Student: The target is the photosynthetic apparatus regulatory protein RegA from Rhodobacter capsulatus.

Target sequence: MAEEEFAELGSDRSLLLVDDDNAFLTRLARAMEKRGFQTEIAETVSAGKAIVQNRAPAYAVIDLRLEDGNGLEVVEALRERRPEARIVVLTGYGAIATAVAAVKMGATDYLSKPADANDITNALLAKGEALPPPPENPMSADRVRWEHIQRVYELCDRNVSETARRLNMHRRTLQRILAKRSPR

Starting minibinder: HSEIEYFRNMVMQFEDAILIFRFVAKMGGFPQLNPMIDNLSSQVAELRKEVEESEETEEEFDEFDEKLDELWDLVMEIVPRMLELKAEAANQ

The two are predicted to dock like this:
């Protein structure tokens, strides 16, 4: 298993990990080293940019939010020094998938948390797997939200409490949304 | 899960989207998007403050829902404009 993954890496196995959660960084670095990467870690935007300036890595995993700023500053610095670097940005959960897909057309991949070392390795080594494209004919924001909620509602056999739980939404909020848009 | 936590999560999602929109606009050379992104950012910052200071009343939650709808409308203005600008740049 690990030997096959090593064979997929090029001659430069350098990997920069940027995240302000030291416990996560430590565990991820160990896991990525078992997969053949040679890791360096940074806990801040400033430290990540300094590593890039000194030696631009072939691979990077960068948290979008850091205590001292926006992780995309490190992405920008790395793109300037090494345009072919494989970069994965870790984002928060959510409804920005359409916007991220549009951004992905530019050779930076985004992966929402939670993500484990297998997910991250697959994204760094991706062989043409693409995020879903953004909608070509975007519906109103209200309609897009309502249709998503309706789909989950039907999957839950129209159980309001279960639907609210799956959507991470308070039951009363869901009831308001269903009433606002509900055909009878 | 609590209803206030849902609104905190939604605010964080828009904040993430703003960071990405700014990066894409910068790297693509689309400074004309900045006013739209700034407007979205300002409204998200206002909602964040209201959510953090919330007394968790039903009236506040209804107001937050309406503001989330408005934020979604702004995103649906930015994304097509960005795609339009990218298409124009590709024809240069």
């Amino acid at each position: 298993m690990a030997e096959e993954e090593f064979a997929e890496l090029g001659s430069d196995r350098s990997l920069l990990l940027v995240d302000d959660d030291n416990a996560f960084l430590t565990r991820l670095a160990r896991a990525m080293e078992k997969r053949g990467f040679q890791t360096e870690i940074a806990e801040t935007v400033s430290a990540g940019k300094a590593i890039v300036q000194n030696r631009a890595p072939a691979y990077a995993v960068i948290d979008l939010r850091l205590e001292d700023g926006n992780g995309l500053e490190v992405v920008e610095a790395l793109r300037e020094r090494r345009p072919e670097a494989r970069i994965v940005v870790l984002t928060g959960y959510g409804a920005i998938a359409t916007a991220v897909a549009a951004v992905k057309m530019g050779a930076t991949d985004y992966l929402s948390k939670p993500a484990d070392a297998n997910d991250i390795t697959n994204a760094l080594l991706a062989k043409g797997e693409a995020l879903p494209p953004p909608p070509e004919n975007p519906m109103s924001a209200d309609r897009v939200r309502w249709e998503h909620i309706q789909r989950v509602y039907e999957l839950c056999d129209r159980n309001v409490s279960e639907t609210a739980r799956r959507l991470n939404m308070h039951r009363r909020t869901l009831q308001r949304i269903l009433a606002k848009r509900s055909p009878r | 899960h609590s209803e206030i936590e849902y609104f905190r999560n939604m605010v964080m999602q828009f904040e993430d989207a703003i960071l990405i929109f700014r990066f894409v606009a910068k790297m693509g050379g689309f400074p004309q998007l900045n006013p739209m992104i700034d407007n979205l950012s300002s409204q998200v910052a206002e909602l964040r403050k209201e959510v953090e200071e919330s007394e968790e009343t039903e009236e506040e939650f209804d107001e937050f829902d309406e503001k989330l709808d408005e934020l979604w409308d702004l995103v649906m203005e930015i994304v097509p404009r960005m795609l339009e600008l990218k298409a124009e740049a590709a024809n240069q």

All structures and binding effects here are predicted, not measured.

Does K26->Y/F61->Y/D62->Y favour binding or disfavour it?

Tutor: Neither, the predictions suggest. On binder helix 1, Y26 trades lysine's salt bridge with target E76 for packing against L72, V75, E76 and R79. On helix 3, the salt bridge from D62 to target R176 disappears, and neither new tyrosine there finds a lasting partner. The binder shifts, and gains may offset losses. The starting design remains the parent, the one we build on.

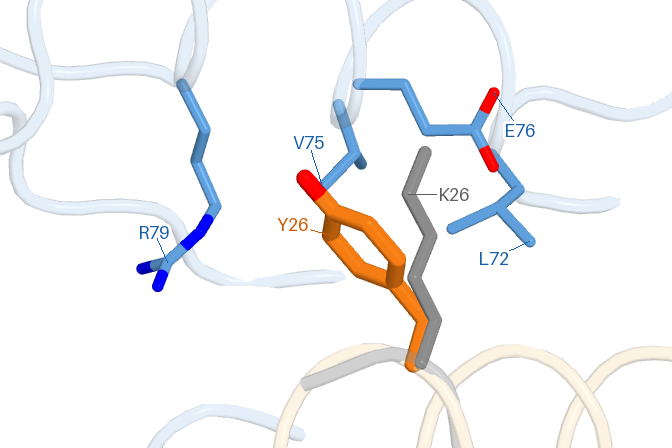
K26->Y near target L72, V75, E76 and R79, with the old binder overlaid on the new pose, the old side chain gray, the new one orange and target residues blue. Each close-up shows one of several predicted models, with close polar atoms joined by dashes; the text follows the consensus of the predictions, so the two can differ.

Student: Is the V24->E variant a stronger or weaker binder than the parent?

Tutor: Slightly stronger, by prediction. Valine on helix 1 rests against target V103, whereas glutamate hydrogen-bonds to target Y110. Reaching that tyrosine's hydroxyl plausibly makes a polar group worthwhile here. This candidate becomes the parent.

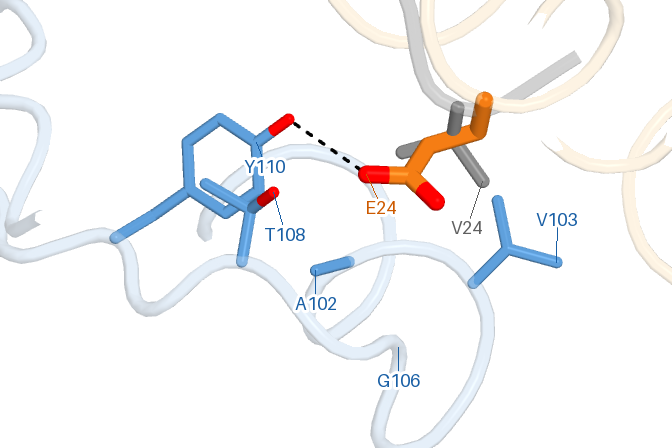
V24->E beside target V103, T108 and Y110.

Student: Would D65->Y be a step backward for this binder?

Tutor: No, predicted binding stands about still. Aspartate on helix 3 forms salt bridges with target R176 and K180. Tyrosine instead lies against target H170, and the binder moves, bringing its Y6 to target R165. The new contacts may compensate for the lost charge pairs. We keep the parent.

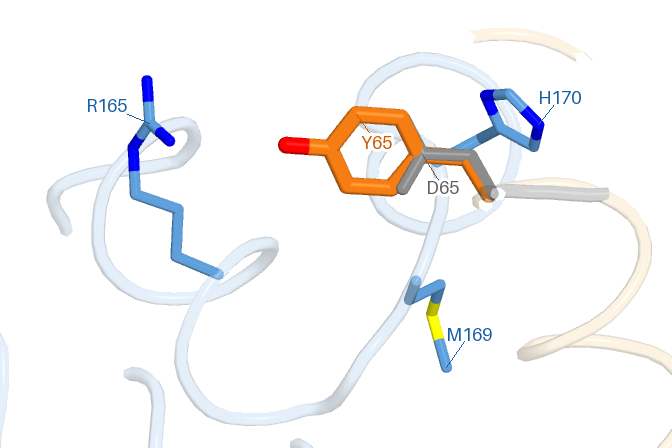
D65->Y near target R165, M169 and H170, with the old binder overlaid on the new pose.

Student: Would L19->E/W72->M make a stronger or weaker candidate for binding?

Tutor: Weaker, according to the predictions, so it is dropped. Binder L19 packs against target L64 and N70; glutamate hydrogen-bonds to N70 but leaves L64. Binder M72 keeps tryptophan's contact with target I96 and adds A141. The pose also changes, costing binder Q13 its hydrogen bond to the backbone of target A95. A charge may be unwelcome beside the nonpolar L64, but either edit could be responsible.

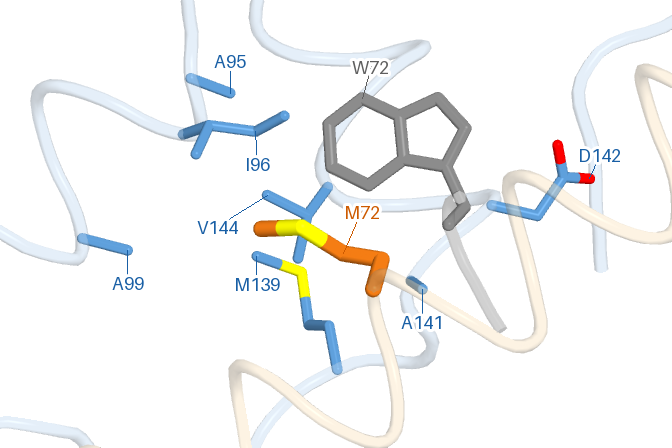
W72->M near target I96, A99 and A141.

Student: How does F23->V/D62->Q change affinity for the target?

Tutor: It is predicted to lower it sharply, and the parent stays. Binder F23 normally covers target L72, V75 and E76, while D62 pairs with target R172 and R176. The candidate has no reliably modelled placement, so its contacts are unknown. Valine may be too short to cover that patch, and glutamine lacks the charge, but their effects cannot be separated.

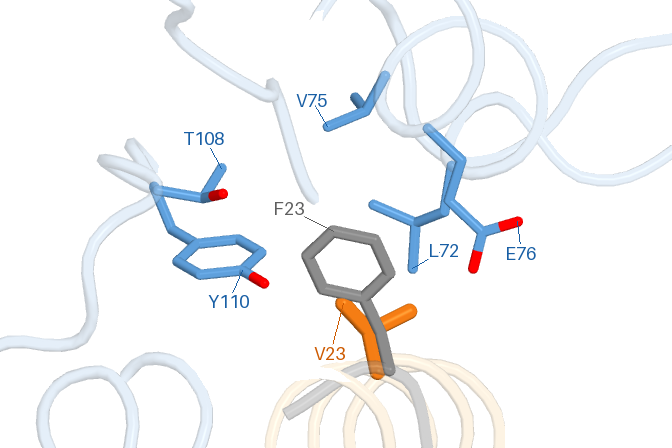
F23->V with target L72, V75, E76 and Y110.

Student: Could F61->Y alone boost binding?

Tutor: No, computed binding stays level. Either ring on helix 3 only grazes target R176, so the added hydroxyl apparently has little to do. The edit is not kept.

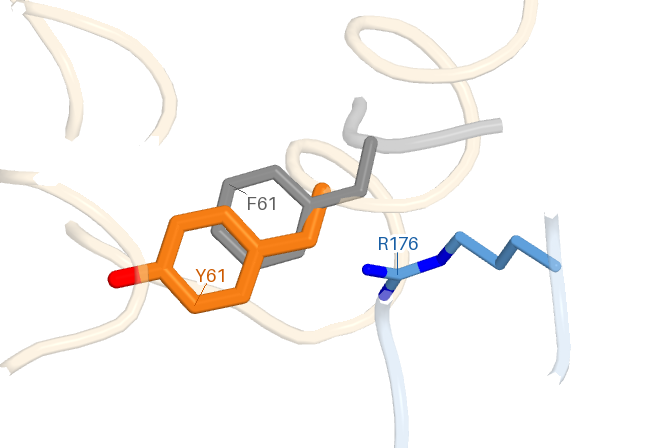
F61->Y beside target R176.

Student: Does L68->E favour binding or disfavour it?

Tutor: It slightly favours predicted binding and joins the parent. Leucine on helix 3 has no persistent target contact, while glutamate just reaches target R145. Opposite charges attract even without close packing, which may explain the small gain.

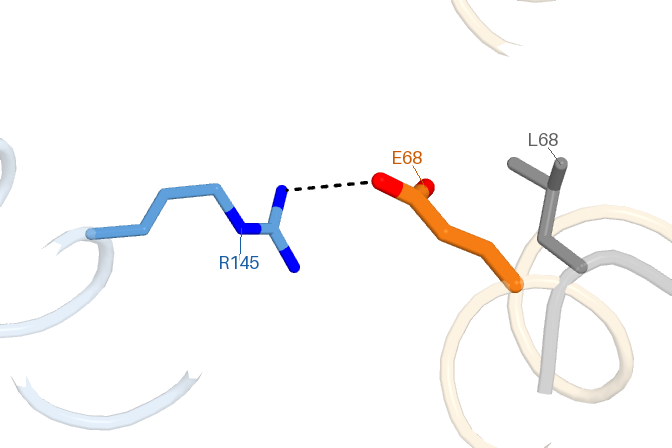
L68->E beside target R145.

Student: Is W72->F/P80->S a stronger or weaker binder than this parent?

Tutor: Neither; it is predicted to be about on par. Binder W72 packs against target I96, A141 and D142, and phenylalanine exchanges D142 for V144 and R145. Binder S80 meets target P138, where proline had no regular partner. Meanwhile, the salt bridge from binder E58 to target R176 goes, perhaps cancelling any benefit. Neither edit is adopted here.

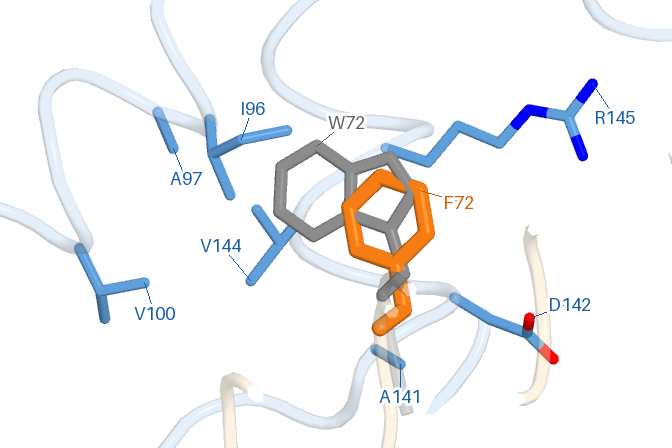
W72->F among target I96, A141, D142, V144 and R145.

Student: Would E3->M be a step backward?

Tutor: Yes, modelled binding worsens. Near the start of helix 1, E3 forms a salt bridge with target R176 and a hydrogen bond to the backbone of T173. Methionine still touches both residues but cannot pair with arginine's charge. This basic patch seems to prefer an acid at position 3, so E3 stays.

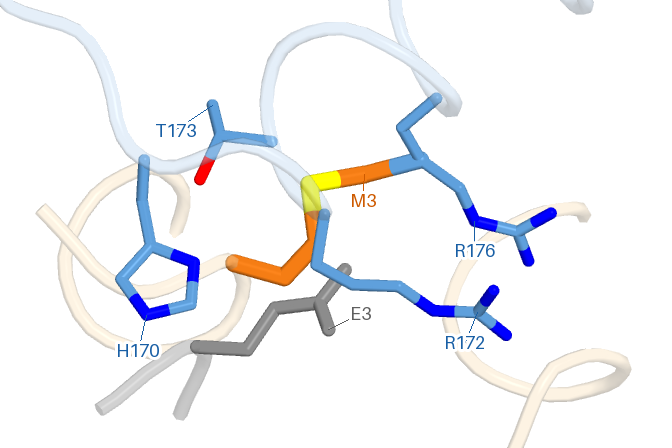
E3->M near target H170, R172, T173 and R176.

Student: Would W72->F by itself make a stronger or weaker candidate?

Tutor: Neither; predicted binding seems equivalent. The smaller ring keeps target I96 and swaps A141 and D142 for R145 as the binder repositions. Either aromatic side chain appears able to cover I96. The parent is unchanged.

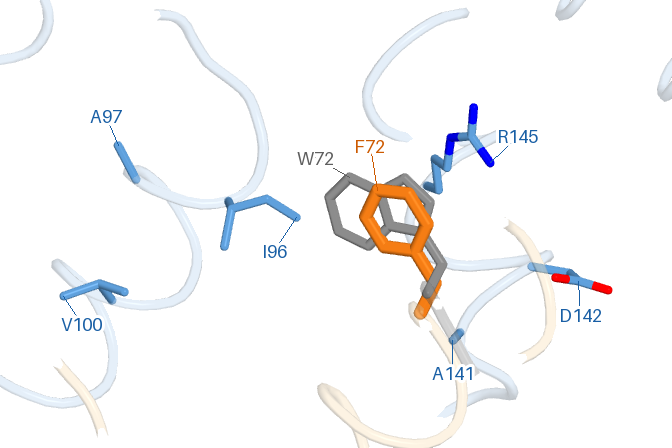
W72->F beside target I96, A141, D142 and R145.

Student: How does K86->M change affinity?

Tutor: It probably leaves computed affinity unchanged. Lysine, late in helix 3, only brushes target A102 and M105. Methionine settles against M105, a reasonable nonpolar match, but the pose moves and binder A17 and I20 lose their respective contacts with target I96 and L64. That may be an even trade, and the parent stands.

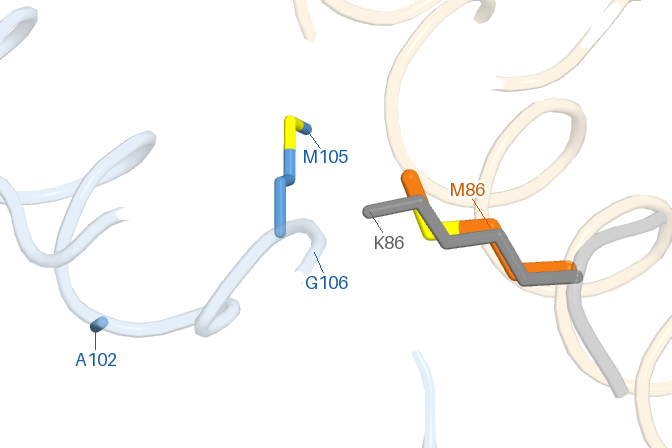
K86->M near target A102, M105 and G106.

Student: Could D62->Y alone strengthen binding?

Tutor: No, binding is expected to stay level. Aspartate's salt bridge with target R176 gives way to tyrosine packing against R176 and A179, in an altered pose. An aromatic ring can lie along an arginine, which may make up for the missing charge. We stay with the parent.

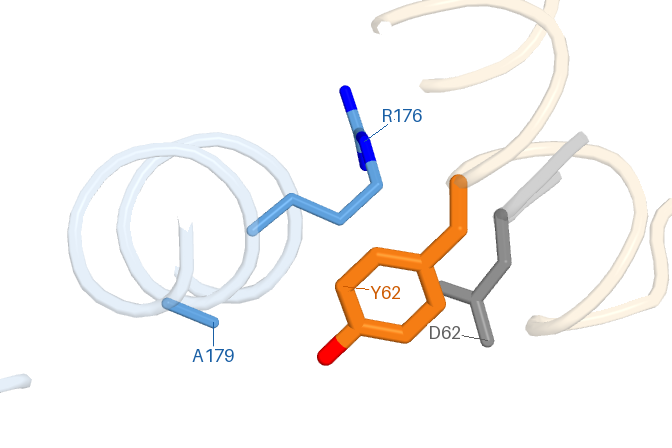
D62->Y beside target R176 and A179.

Student: Does E66->D/W72->F/K86->M favour binding or disfavour it?

Tutor: Neither, by prediction, so the parent holds. Binder position 66 has no stable contact with either acid. F72 retains target I96 and D142 and trades A141 for A99, while M86 replaces lysine's glancing contacts with packing against target M105 and L131. The binder shifts, and its D16 loses a hydrogen bond to the backbone of target G92, possibly offsetting the added packing.

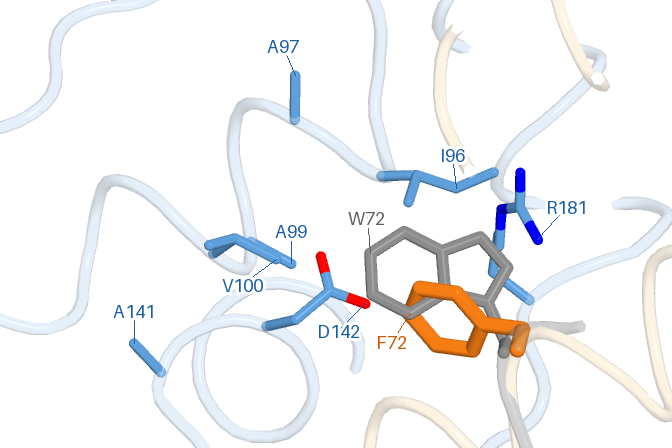
W72->F among target I96, A99, A141 and D142.

Student: Is D69->E/W72->F/K86->M a stronger or weaker binder than the parent?

Tutor: Slightly stronger in the predictions, and all three edits carry forward. In a shifted pose, binder F72 sits against target I96, A99, A141 and V144, and M86 again meets target M105 and L131. Binder position 69 gives up a salt bridge with target K180 and approaches the like-charged D142, which hardly explains a gain. Comparison with the previous candidate hints that E69 matters in this combination, but that one also carries E66->D, so the credit stays with the set.

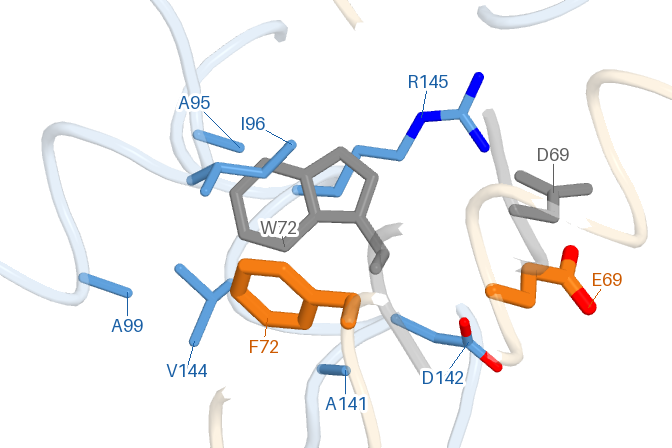
W72->F and D69->E near target I96, A99, A141, D142 and V144.

Student: Would F7->A be a step backward?

Tutor: Yes, predicted binding weakens, so F7 stays. Neither side chain on helix 1 holds a lasting target contact, so direct contacts do not explain it. Elsewhere, salt bridges from binder E15 to target R65 and from binder E68 to target R145 disappear. The ring might help indirectly, by supporting the binder's shape.

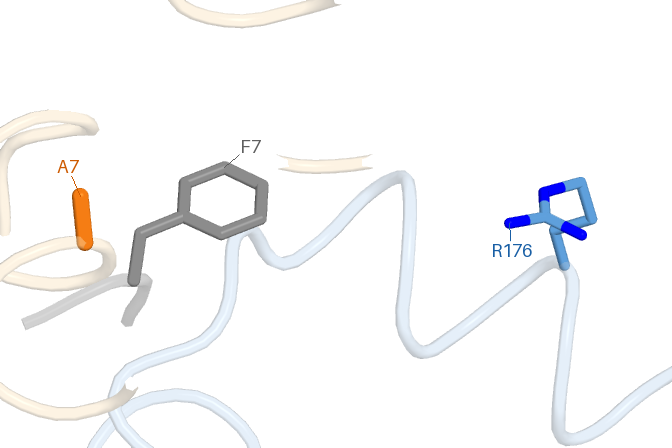
F7->A with target R176.

Student: Would Q13->Y/D16->L make a stronger or weaker candidate?

Tutor: Far weaker, the predictions say, and it is set aside. In the parent's helix 1, Q13 hydrogen-bonds to the target backbone at Y93, A95 and I96, while D16 touches target L64 and forms a salt bridge with R65. No dependable arrangement emerges for the candidate. Tyrosine probably cannot reproduce the amide's hydrogen bonds, and leucine cannot pair with arginine, though each edit's share is unknown.

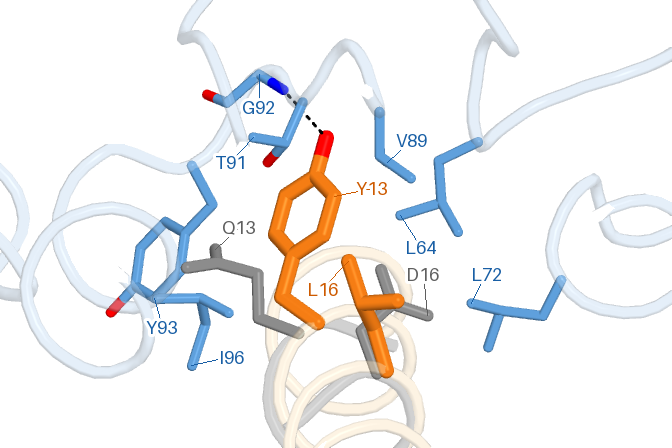
Q13->Y and D16->L with target L64, G92, Y93 and I96, the old binder overlaid on the new pose.

Student: How does L19->S/M27->N change affinity?

Tutor: It probably lowers predicted affinity, so neither edit is kept. Leucine and serine at binder position 19 both skim target N70 and L72. Binder M27 lightly touches target E76, while asparagine lightly touches R79 and M105. Such faint contacts explain little. Smaller polar residues may shield less surface or stabilise helix 1 less well.

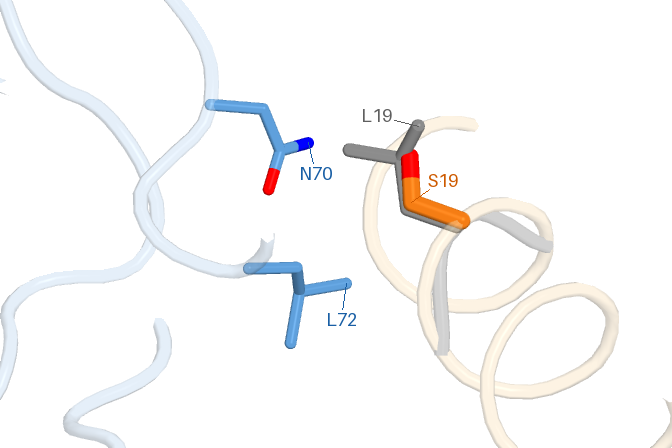
L19->S beside target N70 and L72.

Student: Could K26->H/M86->W boost binding?

Tutor: Yes, it is predicted to, and this candidate becomes the parent. Binder H26 replaces the salt bridge to target E76 with a hydrogen bond. W86 keeps methionine's packing against target M105, exchanges L131 for G106, and hydrogen-bonds to the M105 backbone. Tryptophan offers both a broad ring and an NH donor, which may suit this loop, although neither edit is tested alone.

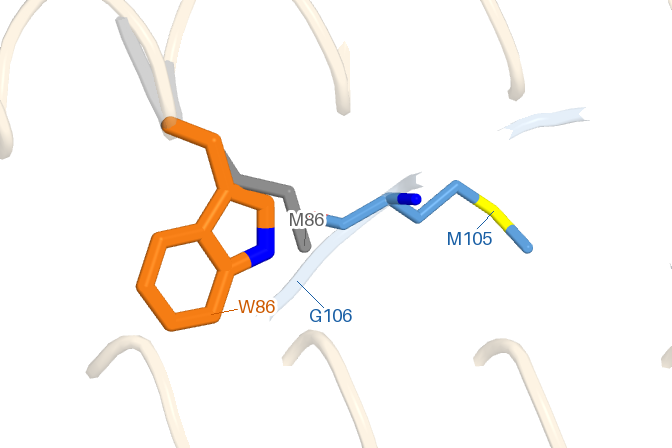
M86->W at target M105 and G106, with the old binder overlaid on the new pose.

Student: Does H1->W/D16->L/E58->D favour binding or disfavour it?

Tutor: It strongly disfavours predicted binding, and the parent is retained. Binder H1 has no settled target contact, but D16 pairs with target R65 and E58 with target R172. The candidate cannot be placed with confidence. Both candidates containing D16->L fare very badly, which casts suspicion on losing that aspartate, though other edits accompany it each time.

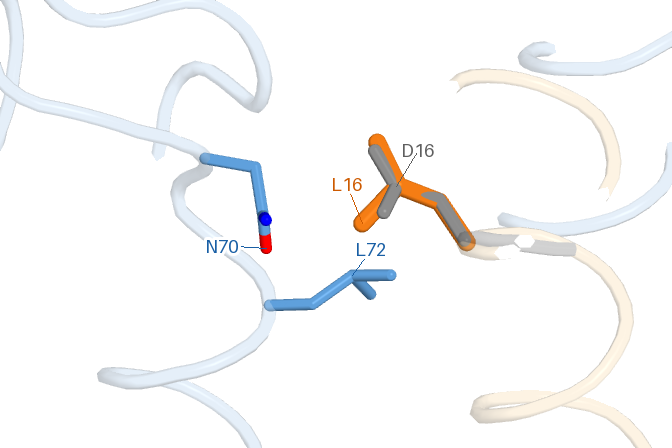
D16->L with target N70 and L72, the old binder overlaid on the new pose.

Student: Which design comes out best overall?

Tutor: The current parent, which is predicted to bind far better than the starting design. Relative to the start, it carries V24->E/K26->H/L68->E/D69->E/W72->F/K86->W.

Final sequence: HSEIEYFRNMVMQFEDAILIFRFEAHMGGFPQLNPMIDNLSSQVAELRKEVEESEETEEEFDEFDEKEEELFDLVMEIVPRMLELWAEAANQ

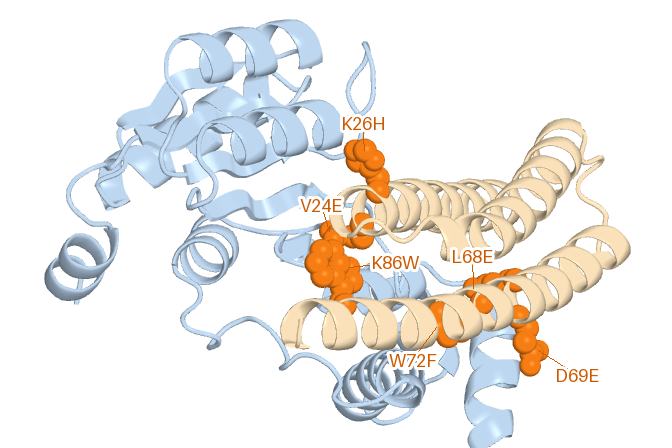
The whole final complex, with the target pale blue, the binder pale orange and side chains that differ from the start as orange spheres.

Student: What does this target want from a binder?

Tutor: On helix 1, the predictions favour polar anchors beside nonpolar packing. Binder Q13 offers an amide to the target backbone around Y93 to A97, and the acids E15 and D16 pair with target R65. Nonpolar L19 and I20 cover target L64, and aromatic F23 covers target L72 and V75. Binder E24 and H26 supply hydrogen bonds to target Y110 and E76, respectively.

On helix 3, they favour acids at 58, 62, 65, 68 and 69 facing the target's basic R145, R172, R176 and K180, although tyrosine is tolerated at 62 or 65. Either phenylalanine or tryptophan at binder position 72 suits target I96, and the best combination places W86 against the target's M105 loop.

They argue against replacing binder E3 with methionine or trimming F7 to alanine. With less certainty about individual edits, they also discourage shrinking F23, making L19 polar, or exchanging Q13 and D16 for more hydrophobic residues. Extra packing that costs contacts elsewhere tends to leave predicted binding no better.